# Shaping a minibinder against a bacterial cytochrome c domain

This site asks a binder to cover aromatic and aliphatic side chains while also accommodating charged residues and loops with exposed backbone. Burying nonpolar surface is generally favorable, but polar groups that lose their water need new partners. The target is a bacterial cytochrome c domain-containing protein, and the binder is a 94-residue helical minibinder.

Target sequence: MRWLVVVWLMGWGLMQAQVAWADPQVPVMNPFSGDKRAIREGRSSYRNFCSNCHGGKADGRGERGQGANLRKFKKGFQKYVKIVKEGREVKGRIQNMPAWGKVLPEDEIFKIGAYLETLAKEGANWGEASRK

Starting binder: SDEEADARAVVAARRRIEREAREEVRRQRRLARGLGEELTPRDILIVYLQAARETAYEAMHEMVKKDRGKGYPRRLARFLMDVLFFTQSALSLL

All structures and binding effects here are computed, and none has been tested experimentally. Each design mutates the current lead, initially the starting binder. Residues belong to the binder unless marked as the target's.

## The helical binding face

What does E24W/E54W/Q88N do?

Prediction: Predicted affinity is much lower. E54 gives up its salt bridge to target K102, and Q88, which meets target E89 and N96, is shortened. E24 has no stable contact to lose. The mutant cannot be placed reliably on the target, so the cause remains uncertain.

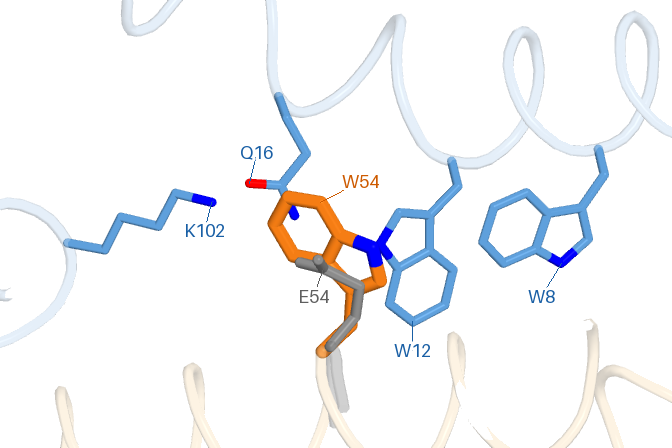
E54W with target W8, W12, Q16 and K102, showing the old side chain in gray, the new in orange and target residues in blue. Here and below, any dashes link polar atoms that lie close in one sampled model; only those that persist from model to model count as bonds in the text.

How does A32Q/Q50Y/Y57P fare?

Prediction: The calculation strongly disfavors it and finds no reliable binding arrangement. Of the original residues, only Y57 steadily touches the target, lying against target P98, A99, K102 and V103 and hydrogen-bonding to that alanine's backbone. Proline removes the aromatic ring and may also distort helix 2.

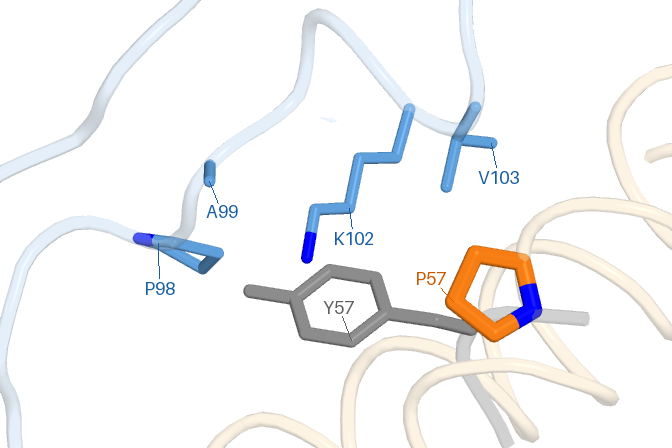
Y57P beside target P98, A99, K102 and V103.

What happens with K65E/A77H?

Prediction: Predicted affinity rises, and this design becomes the current lead. Where A77 makes no lasting contact, histidine rests against target N48 and hydrogen-bonds to its backbone. Elsewhere, L84 gains packing against target W100. Position 65 engages the target in neither form, so H77 is the likelier contributor, though it is not tested alone.

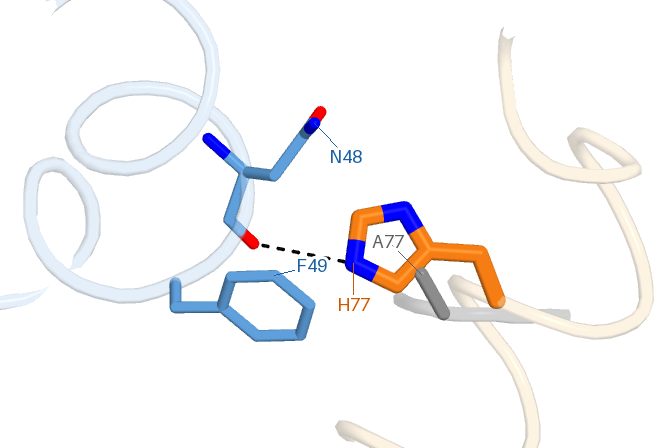
A77H near target N48 and F49.

What follows from Y57G/D82Q?

Prediction: Predicted affinity falls steeply. Glycine only grazes target K102 and V103, giving up tyrosine's packing and hydrogen bond, while Q82 loses the salt bridge from D82 to target R64. The missing ring and glycine's poor helix propensity may both matter.

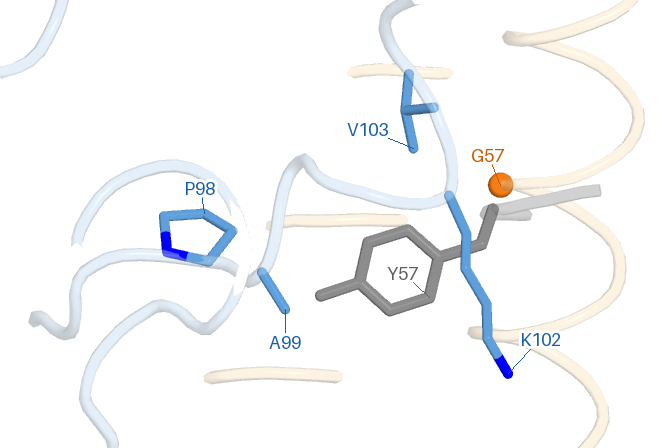
Y57G with target P98, A99, K102 and V103.

How about E58K/D82N/V83Y?

Prediction: These mutations are predicted to improve binding and join K65E/A77H in the current lead. N82 replaces the salt bridge to target R64 with a hydrogen bond, so a charge here appears dispensable. Positions 58 and 83 have no steady contact before or after. M60 regains packing against target W100, and S92 adds hydrogen bonds to the backbone of target V90 and G92. No single mutation can be credited.

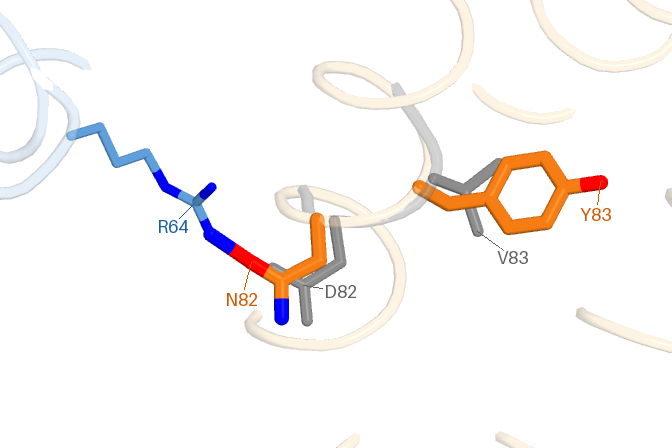
D82N/V83Y and target R64, with the old binder overlaid on the new pose.

## The hydrophobic patch and neighboring loops

What is the effect of V64I/F85Q?

Prediction: The pair is predicted to impair binding severely. F85 sits against target C53, R64 and P98, whereas glutamine only skims the surface. I64 keeps valine's contact with target F49 but trades target L104 for V103. Y57 and M60 also lose some packing, suggesting a wider loosening of the hydrophobic patch.

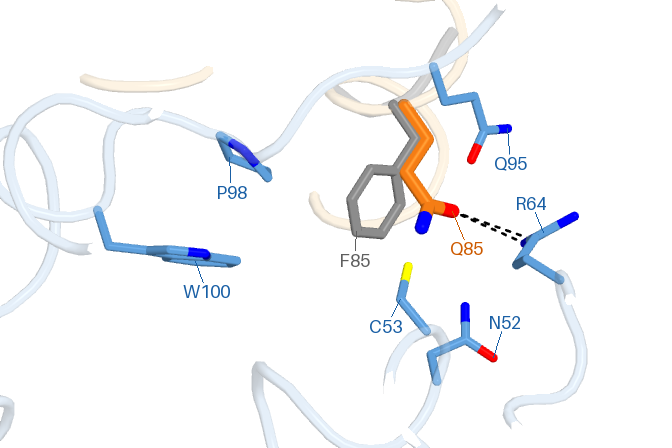
F85Q among target C53, R64, Q95 and P98.

Where does E37Q/M81S/S92Y leave the binder?

Prediction: Its predicted affinity is lower. Serine gives up the packing of M81 against target F49 and W100. Y92 leans on target G92 and R93 but lacks the hydrogen bonds that S92 makes to that loop. Either loss could matter, while position 37 remains without a steady partner.

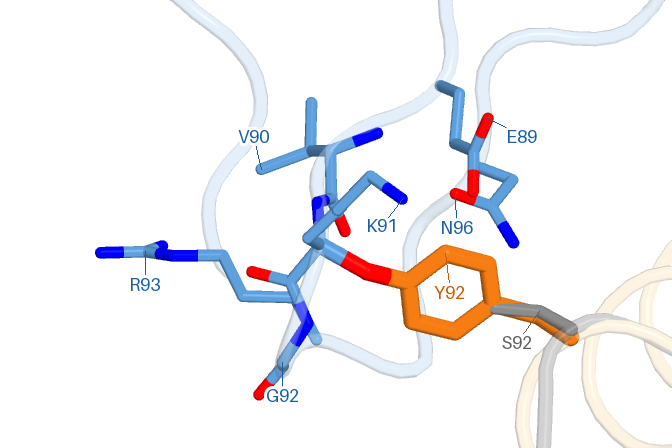
S92Y at the target loop containing V90, G92, R93 and N96.

What comes of D43E/Y72L?

Prediction: Predicted affinity is essentially unchanged, and the current lead stays. Leucine covers target N48 and F49 as tyrosine does, suggesting that this contact does not require a ring. Position 43 merely shifts from brushing target R2 to brushing target M1.

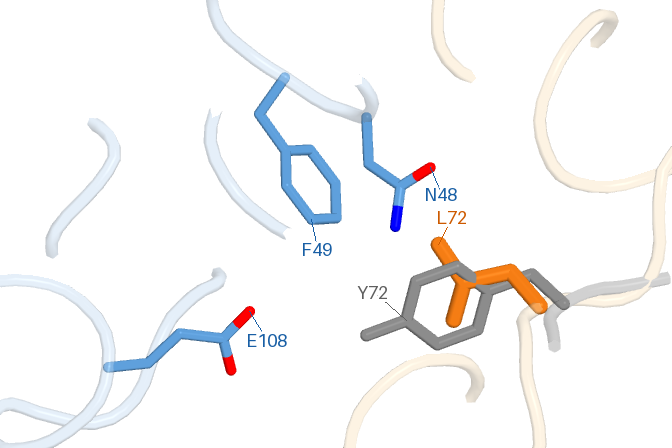
Y72L alongside target N48, F49 and E108.

How is V47Y/H61V/L93Q judged?

Prediction: It is heavily disfavored by the calculation. Valine's side chain cannot reproduce the hydrogen bond from H61 to the backbone of target V103. Q93 gains a hydrogen bond to target G92 but loses leucine's nonpolar contact with target I94, possibly a poor exchange. Position 47 stays out of steady contact.

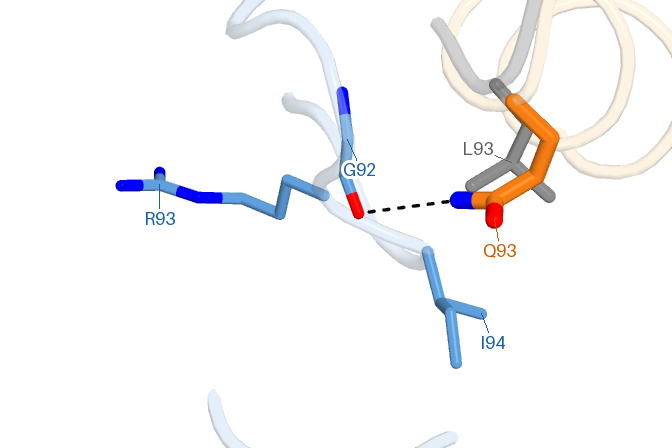
L93Q next to target G92, R93 and I94.

What does E37K/H77S/S92L bring?

Prediction: Predicted affinity falls sharply. S77 loses histidine's hold on target N48, and K37, like E37, has no regular partner. L92 touches target E89 but has no hydroxyl to bond with the backbone of target V90, G92 and R93. Losing polar contacts at both ends of helix 3 plausibly explains the drop.

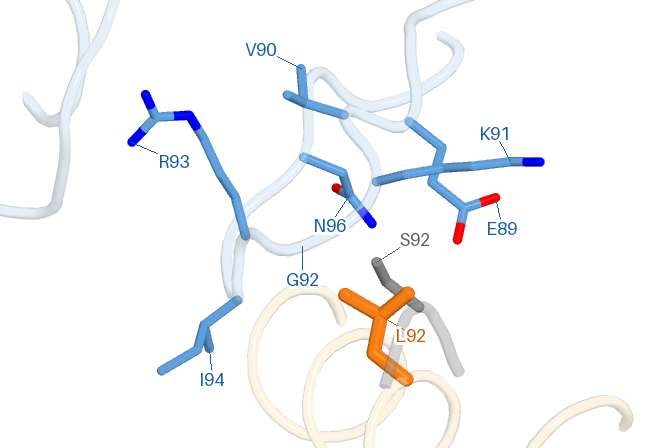
S92L with target E89, V90, G92, R93 and N96.

What about I46F/Y57W?

Prediction: Predicted affinity is far lower. Tryptophan still packs against target P98, K102 and V103 and reaches target W100, but tyrosine's hydrogen bond to target A99 disappears. The binder shifts, and M60 loses target F49 and W100. With position 46 making no stable contact, a poor fit of the larger ring seems likely.

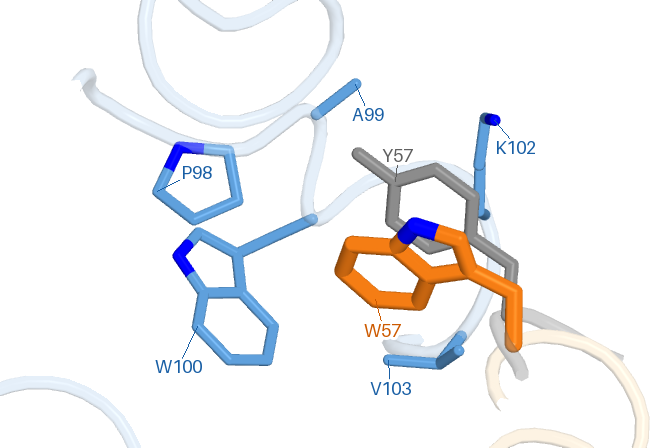
Y57W amid target P98, A99, W100, K102 and V103.

## The edges of the patch

How does Q28E/V64Y/R68W compare?

Prediction: The calculation disfavors it. Y64 reaches target P105 and hydrogen-bonds to target E108, but abandons valine's contact with target F49. W68 forfeits arginine's salt bridges to target D107 and E108, an acidic edge suited to a positive charge. Position 28 remains unengaged, and the gains apparently fail to offset the losses.

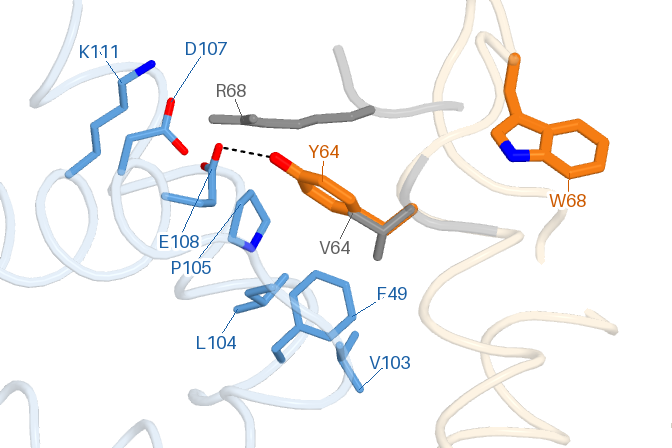
V64Y/R68W near target F49, L104, P105, D107 and E108.

What results from V64F/M81Y?

Prediction: This design is predicted to impair binding. Both rings keep their predecessors' partners, with F64 adding target P105 and E108 and Y81 adding target N52. However, S92 loses hydrogen bonds to target V90, G92 and N96. Extra bulk here may disturb the fit farther along the interface.

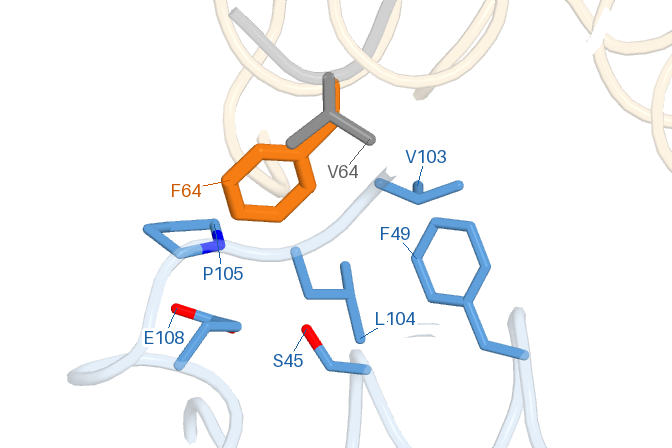
V64F beside target F49, L104, P105 and E108.

What does Q28E/R53Y change?

Prediction: Predicted affinity falls a long way. Tyrosine cannot replace the salt bridge from R53 to target E89, while Q28 has no steady contact to surrender. That points to the lost charge pair, but only tentatively, since no dependable model of the complex emerges.

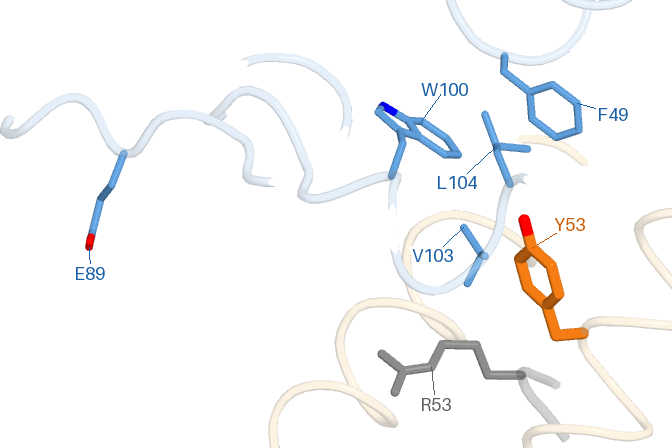
R53Y shown with target F49, E89, W100, V103 and L104.

How does S89L/S92A turn out?

Prediction: Predicted affinity is lower. L89 still touches target I94 but loses serine's hydrogen bond to its backbone, and A92 only brushes the loop that S92 bonds to. Both mutations remove hydroxyls, which appear well suited to this exposed backbone.

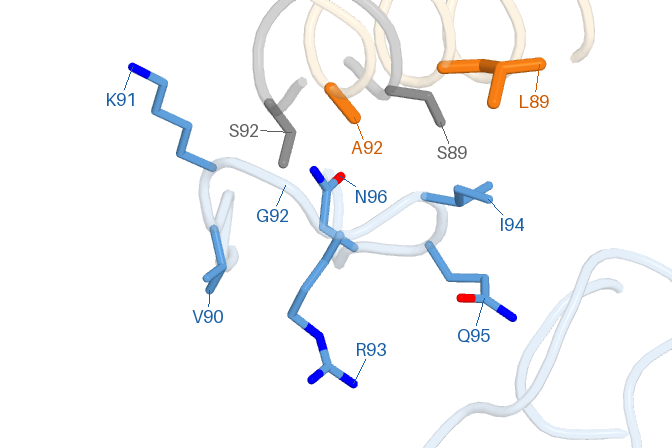
S89L/S92A along the target loop from V90 to N96.

What happens with D43A/V64G?

Prediction: It is strongly disfavored by the calculation. A43 sheds only a faint contact with target R2, but G64 loses valine's packing against target F49 and L104. The binder shifts, and the R53 salt bridge and H61 hydrogen bond disappear, suggesting that valine helps seat helix 2.

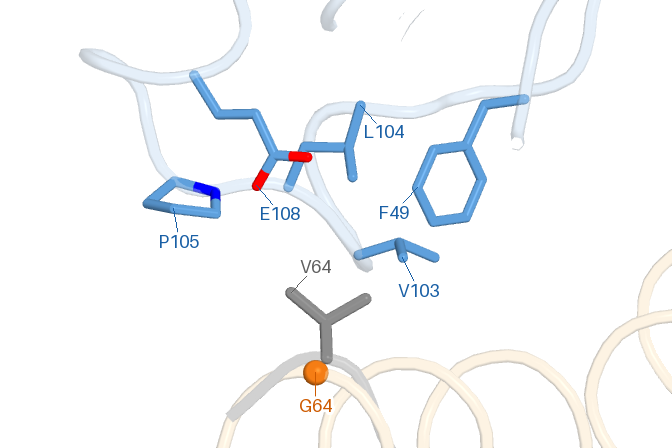
V64G with target F49, V103, L104, P105 and E108.

## The whole interface

The best design carries E58K/K65E/A77H/D82N/V83Y, and its predicted affinity is much higher than the starting binder's.

Final sequence: SDEEADARAVVAARRRIEREAREEVRRQRRLARGLGEELTPRDILIVYLQAARETAYKAMHEMVEKDRGKGYPRRLHRFLMNYLFFTQSALSLL

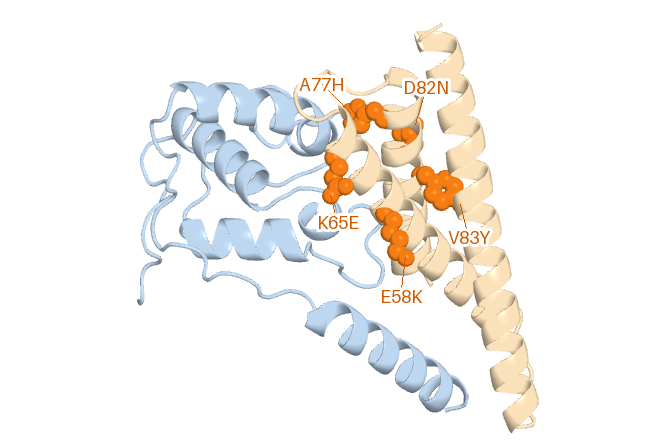
The final complex, with the target in pale blue, the binder in pale orange and side chains that differ from the start as orange spheres.

The predictions favor a closely fitted hydrophobic center on helices 2 and 3, although combined mutations make each position's role an inference. Y57 supplies a ring and a hydrogen bond, F85 adds aromatic packing, and M60, V64, M81 and L84 offer moderately sized nonpolar side chains around target F49 and W100. Position 72 appears to accept leucine or tyrosine.

Around that center, the predictions favor complementary charges: R53 for target E89, E54 for target K102, and R68 for target D107 and E108. They also favor hydrogen bonds to the target backbone from H61, H77, Q88 and the small S89 and S92, with neutral N82 meeting target R64 and nonpolar L93 covering target I94.

They argue against glycine or proline on the binding face of helix 2, larger side chains at 57 and 64, polar replacements at 81 and 85, and trading the rim's hydrogen bonds or salt bridges for bulk.